Substitutions in a minibinder against ribosomal protein S30

The target was 30S ribosomal protein S30 from Cytophagales.

Target sequence: MNYTENYKGIKVDIQSVDMNVGDSVQQEVRSCLDKLLRFTPEIIWADVYFKTEGSGNTNNTVGMKLGVPGNDVFAEDNGENLVPMLKSVTDKLVRQLQKNKG

Starting binder, 94 residues: PKDSMSKEEFRALMAKIFPIFRRARAKVRAARKAAKNDGSISKKELRKRMKAIAKDMKKEAKAVLDKLLSEYSDEEKAEEIANVMEQLEYGLAQ

A model of the two together, with the target as the first chain:
Amino acid sequence: MNYTENYKGIKVDIQSVDMNVGDSVQQEVRSCLDKLLRFTPEIIWADVYFKTEGSGNTNNTVGMKLGVPGNDVFAEDNGENLVPMLKSVTDKLVRQLQKNKG
Amino acid sequence: PKDSMSKEEFRALMAKIFPIFRRARAKVRAARKAAKNDGSISKKELRKRMKAIAKDMKKEAKAVLDKLLSEYSDEEKAEEIANVMEQLEYGLAQ
């Protein structure tokens, strides 16, 4: 699936491969962007992707790439549960944003 | 006439807009600091100053966007201006 929206001025693109991303996960993406915006208001776009490789949807990948001034930042996590994985990806991106401000 | 904007084009546009935002944010931070340190500036007066700063920022940003988006369709131009203004307003309120 592919879903796009403008969220607080951020051009958000959500893609999934071999799975559907429901409303609760989409809302968690917005919550993650709210957290990232507290660390920098200058987020140009966010590309978020979800995929599964295993039977029974137990081996999932969540990644997010942020377009920011300077160099883009990217983080990824693997696991079973998408919401905790999104939170993990977000925390990794926060650390990168803090380091890039330096 | 263009009906869509690439990520690279949008990044280039925002590179010209973010300096305007950074100047406005600096003015908001200074006003908040003065209100905190002075104590004589009411919450109402601070909100008035922040509203004026936001208005000036949007006016300057609009002028730049009008120039940068001149080759886009009216519909795309209006959409991009609205999107950029939403980002600037949200960011300034932080």

All structures and binding outcomes here were computed, and none was measured experimentally.

The first design changed F to Y at position 10, in helix 1, and E to D at position 80, in helix 3. F10 had rested against target K11 and I44, and E80 had formed a salt bridge with K11. Against the starting binder, which served as the reference, the predicted advantage went to the reference. Y10 added a hydrogen bond to the target's G9 backbone, while binder Q87 lost its own. The shorter D80 gave up the salt bridge, a plausible cost.

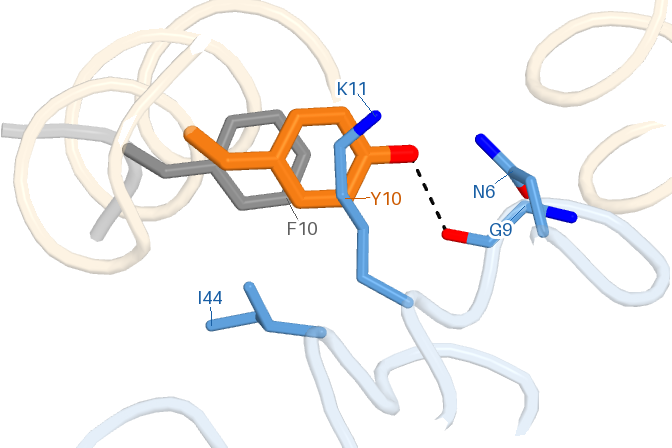
F to Y at position 10, with the old side chain gray, the new one orange and target N6, G9, K11 and I44 blue. Dashes in these pictures mark polar contacts in a single prediction; the text follows the consensus of the predictions, so the two can differ.

Next came R to I at position 25, which had grazed target P41 and E42, and Y to P at position 90, which had touched target K8 and L37 and hydrogen-bonded to K8. Owing to these substitutions, the modelled complex weakened greatly. It had no reliable placement. Proline removes the aromatic ring and probably disturbed helix 3.

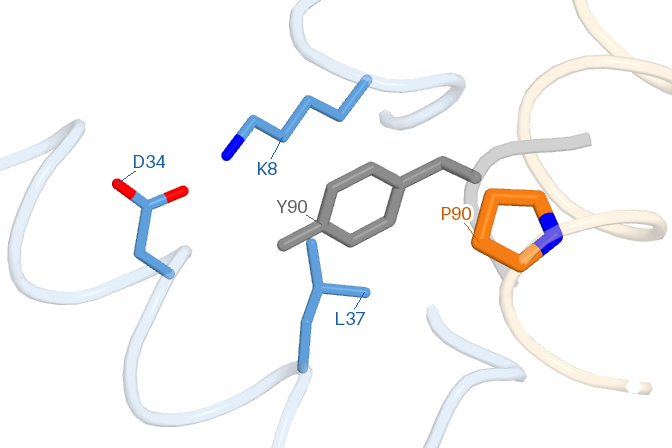
Y to P at position 90, near target K8, D34 and L37.

With E to Q at position 80 and Y to W at position 90, replacing the partners of target K11 and of K8 and L37, predicted binding came out far weaker than for the reference. The binder's position was uncertain. Either the lost charge or the bulkier ring could have been responsible.

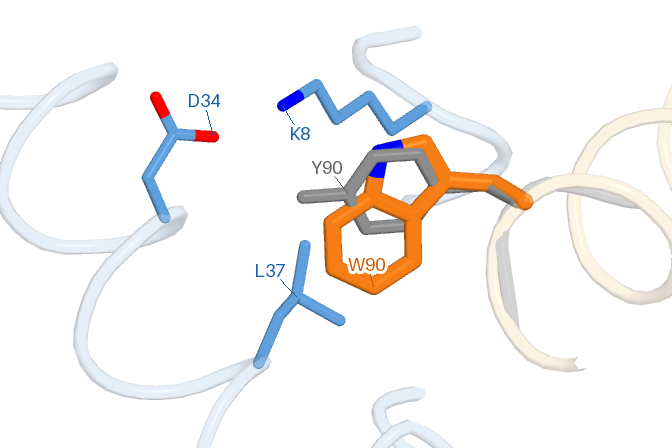
Y to W at position 90, near target K8, D34 and L37.

Another design changed F to M at position 10, against target K11 and I44, and G to D at position 91, which had skimmed target P41. The computed outcome was a steep decline. No dependable complex emerged, perhaps because aspartate put a charge beside nonpolar P41.

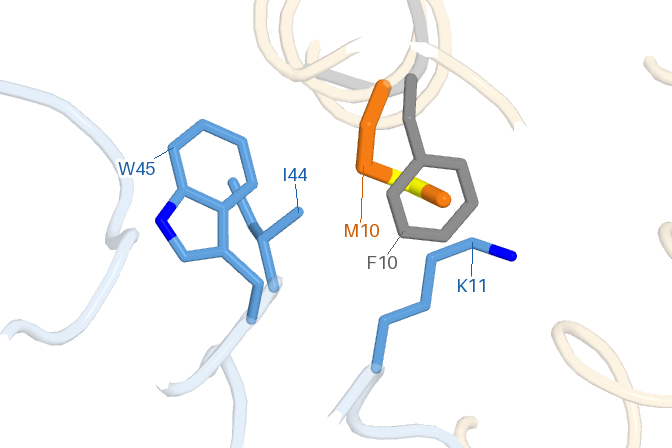
F to M at position 10, laid onto the earlier design's pose, with target K11, I44 and W45.

E to D at position 80 and E to D at position 86 shortened the acids that had met target K11 and K8, respectively. The pair seemed to hurt predicted binding badly, leaving the docking uncertain. Both charges remained, so reach may have mattered, or aspartate's poorer fit in helices.

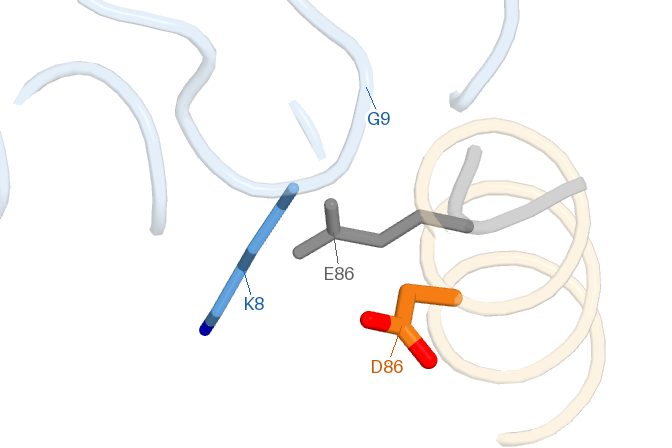
E to D at position 86, beside target K8 and G9.

F21 had lain against target P41 and E42, and Q87 had hydrogen-bonded to the target's G9 backbone. Introduced together, F to H at position 21 and Q to A at position 87 were a major predicted setback. H21 made no lasting contact. A87 still touched G9 but had no side-chain donor, and binder N83 also lost its G9 bond. A new salt bridge from binder R25 to E42 apparently could not compensate.

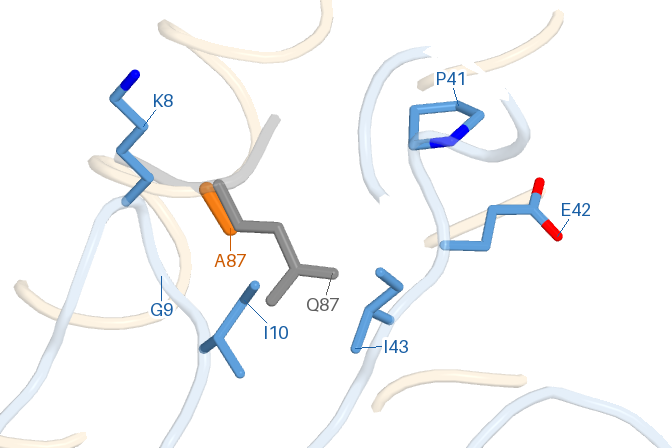
Q to A at position 87, near target G9, P41 and I43.

The following design took F to V at position 10, beside target K11 and I44, and N to H at position 83, which had touched target N6 and bonded to the G9 backbone. Compared with the reference, it was at a large predicted disadvantage. V10 reached only I44, and H83 bonded to N6 instead. Binder Q87 also let go of G9, suggesting a looser hold on that loop.

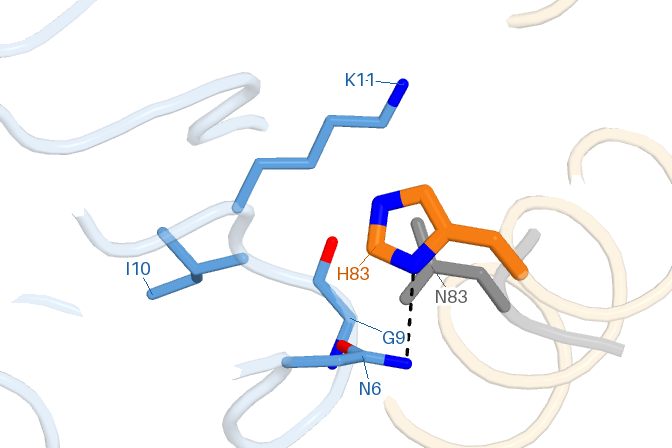
N to H at position 83, near target N6, G9 and K11.

R to K at position 11 and R to K at position 25 both preserved charge. R11 had touched target I44, bonded to the V68 backbone and paired with D72, while R25 had brushed target P41 and E42. The modelled complex weakened sharply. K11 of the binder kept those contacts and added a bond to the target's G70 backbone, and K25 lost touch. The contacts did not explain so large a drop.

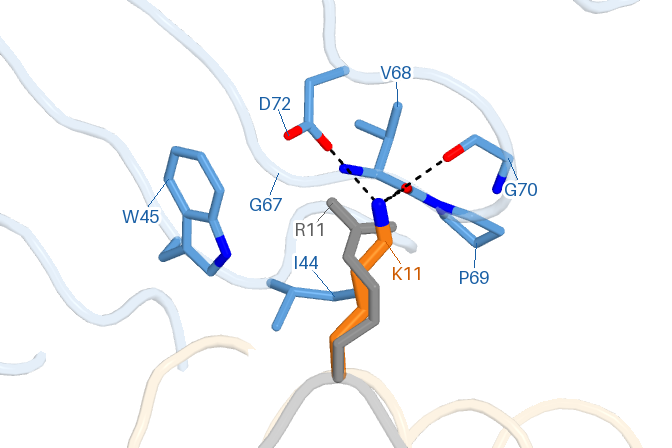
R to K at position 11, near target I44, V68, G70 and D72.

F to A at position 10 removed the ring lying on target K11 and I44, and E to A at position 76 replaced a helix 3 residue with no regular target contact. Predicted binding came out stronger, and this design became the reference, carrying both alanines forward. A10 touched only K11. Binder R11 gained a bond to the target's G70 backbone, and binder Q87 switched from the G9 backbone to that of P41. A smaller side chain may have let the helices settle, though the two alanines' effects could not be separated.

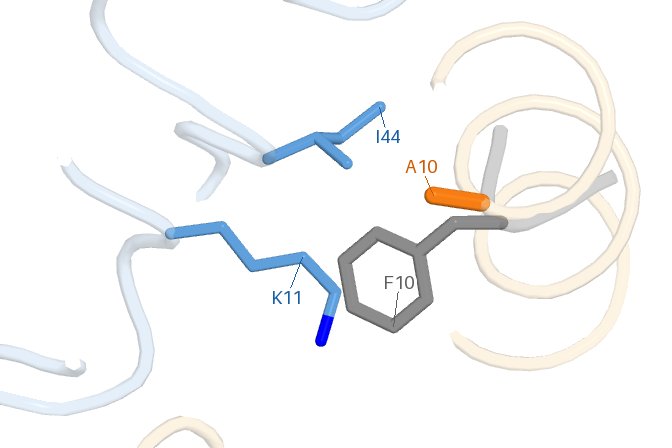
F to A at position 10, beside target K11 and I44.

The new reference received F to V at position 21, against target P41 and E42, and E to A at position 80, the salt-bridge partner of target K11. The computed outcome was a large decline. Neither replacement held a contact, probably because both were too short and alanine was also uncharged.

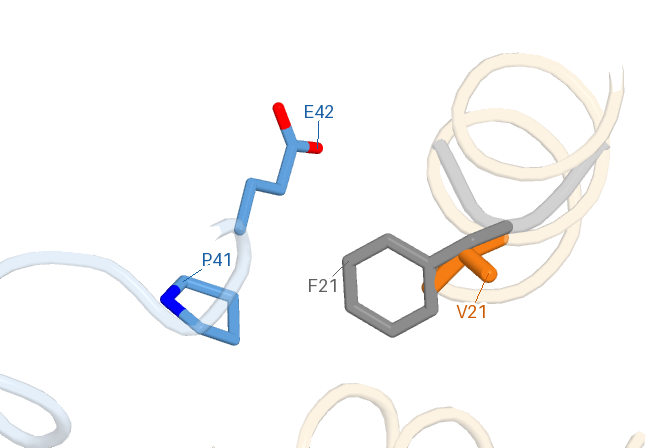
F to V at position 21, near target P41 and E42.

M to Q at position 14, which had rested on target I44, and R to L at position 25, at the fringe of target P41 and E42, seemed to hurt predicted binding severely. Q14 still touched I44, but its polar amide probably suited that hydrophobic side chain poorly. L25 made no sustained contact, and binder F21 lost E42.

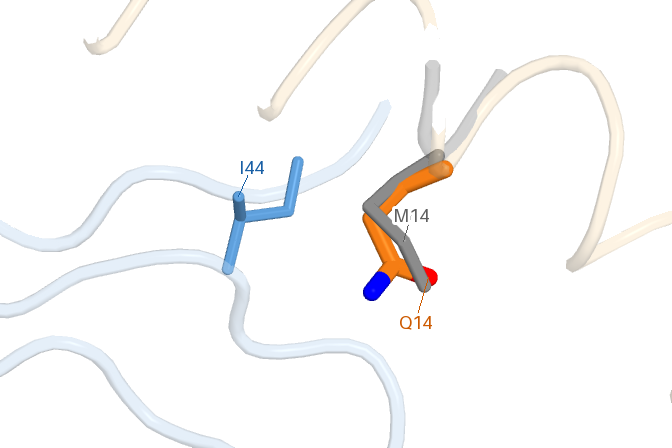
M to Q at position 14, beside target I44.

R to M at position 11 and R to H at position 22 replaced the arginines paired with target D72 and E42, respectively. They were a serious predicted setback. M11 lay against target I44, W45, G67 and V68, and H22 hydrogen-bonded to E42. Both salt bridges and R11's backbone bonds were gone, and nonpolar contact seemed a poor replacement.

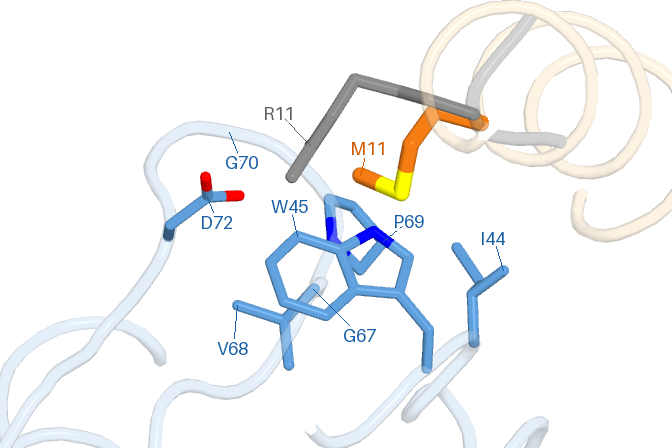
R to M at position 11, near target I44, W45, V68 and D72.

F to R at position 18 replaced the ring nestled among target E42, I44 and P69, while L to D at position 69 altered a binder helix 2 residue outside the interface. The predicted advantage went heavily to the reference. The variant could not be placed reliably. Charge may have spoiled the largely nonpolar site, the binder's own fold, or both.

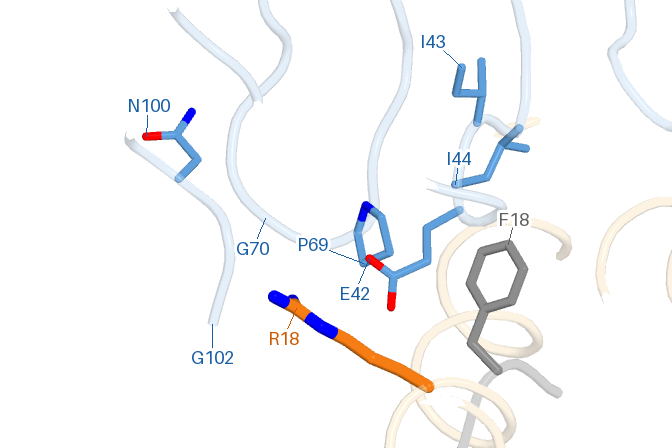
F to R at position 18, near target E42, I44 and P69.

The same ring was replaced by F to K at position 18, alongside E to Q at position 86, which had touched target K8. The modelled complex weakened greatly, with no trustworthy arrangement. Lysine likely covered target I44 and P69 poorly, and glutamine removed a negative charge beside K8.

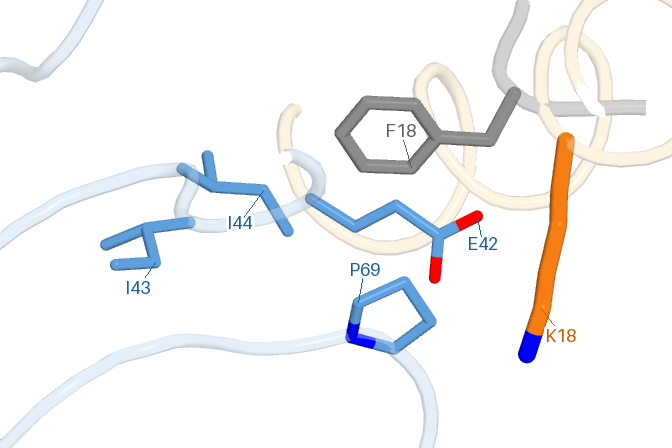
F to K at position 18, near target E42, I44 and P69.

With F to R at position 21 and R to Y at position 25, where the old residues had met target P41 and E42 firmly and faintly, respectively, predicted binding came out far weaker. R21 touched P41 but formed no salt bridge with E42, and Y25 did not engage. Phenylalanine's flat, nonpolar face probably suited the proline better.

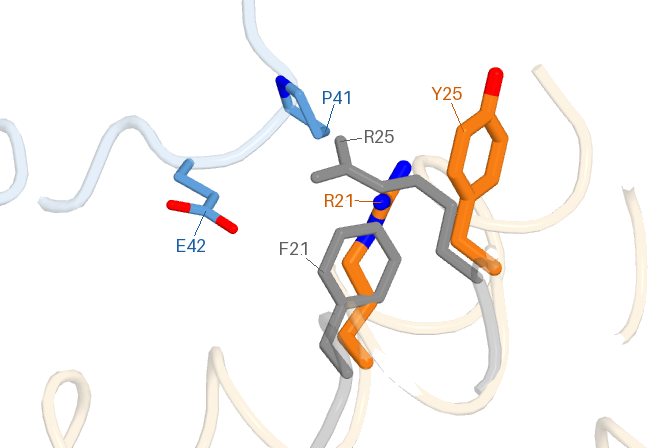
F to R at position 21 and R to Y at position 25, near target P41 and E42.

Another design combined F to N at position 18, against target E42, I44 and P69, with Y to I at position 90, against target K8 and L37. The computed outcome was a steep decline, and the binding mode was unresolved. Losing aromatic cover on both contacting helices was the likely cause.

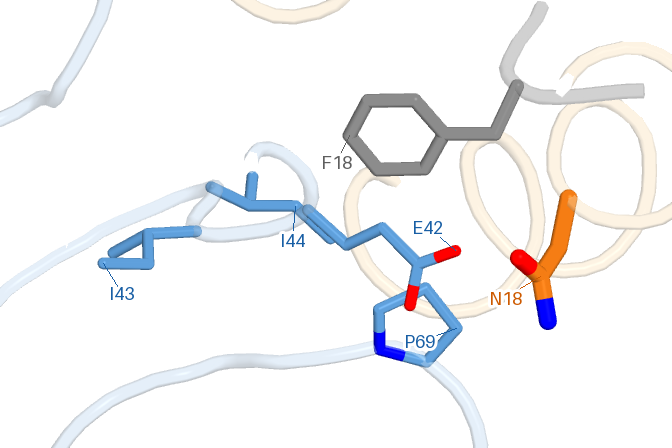
F to N at position 18, near target E42, I44 and P69.

M to K at position 50, in helix 2, and S to T at position 73, in a loop, changed residues that had no persistent target contact. The pair seemed to help predicted binding, and both were carried into a new reference. Neither new residue engaged the target, so the contacts left the gain unexplained.

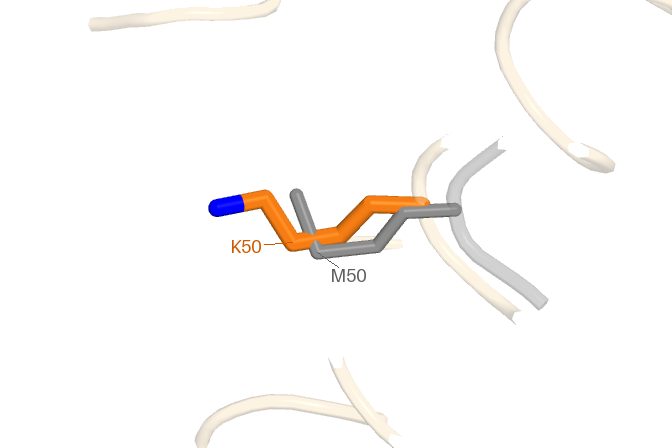
M to K at position 50, with no target residue close enough to draw.

R to N at position 22 replaced the salt-bridge partner of target E42, and E to A at position 79 trimmed a residue that had grazed target N6. Together they were a large predicted setback. N22 kept a hydrogen bond to E42, A79 made no contact, and binder A10 lost target K11. As with histidine at position 22, a hydrogen bond apparently could not replace the charge pair.

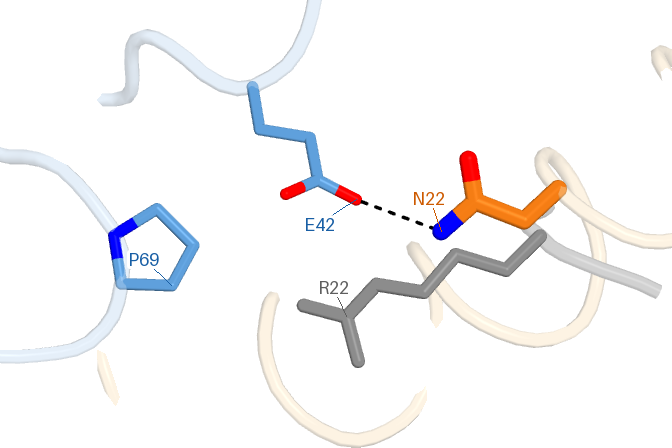
R to N at position 22, near target E42 and P69.

The best design overall carried F to A at position 10, M to K at position 50, S to T at position 73 and E to A at position 76. It was predicted to bind far better than the start, with a confidently modelled interface.

Final binder: PKDSMSKEEARALMAKIFPIFRRARAKVRAARKAAKNDGSISKKELRKRKKAIAKDMKKEAKAVLDKLLSEYTDEAKAEEIANVMEQLEYGLAQ

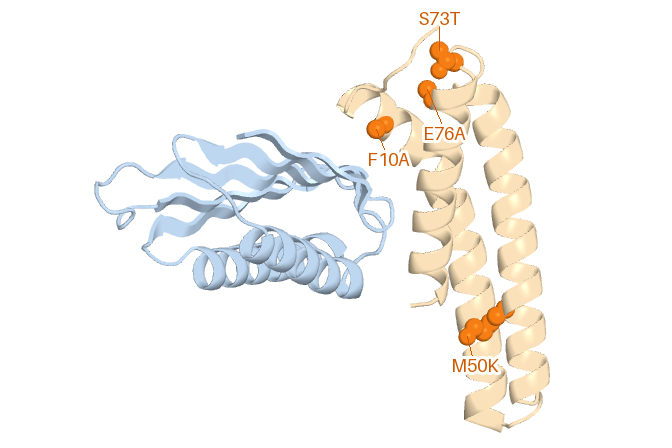
The final complex, with the target pale blue, the binder pale orange and the side chains that differ from the start as orange spheres.

Because substitutions came in pairs, each position's preference remained an inference. On helix 1, the predictions favored nonpolar M14, F18 and F21 over the target surface formed by P41, E42, I44 and P69, with a small alanine at position 10. Around these, they favored R11 for target D72 and the V68 and G70 backbone, and R22 for target E42. Binder K7, never varied, touched target W45 and paired with D47.

On helix 3, the predictions favored full-length glutamates, E80 for target K11 and E86 for K8. They also favored the amides N83, bonding to the target's G9 backbone, and Q87, bonding to that of P41 and I43, with Y90 against target K8 and L37. They disfavored polar or charged replacements at positions 14, 18 and 21, shortened or neutralized salt-bridge partners, and proline in helix 3.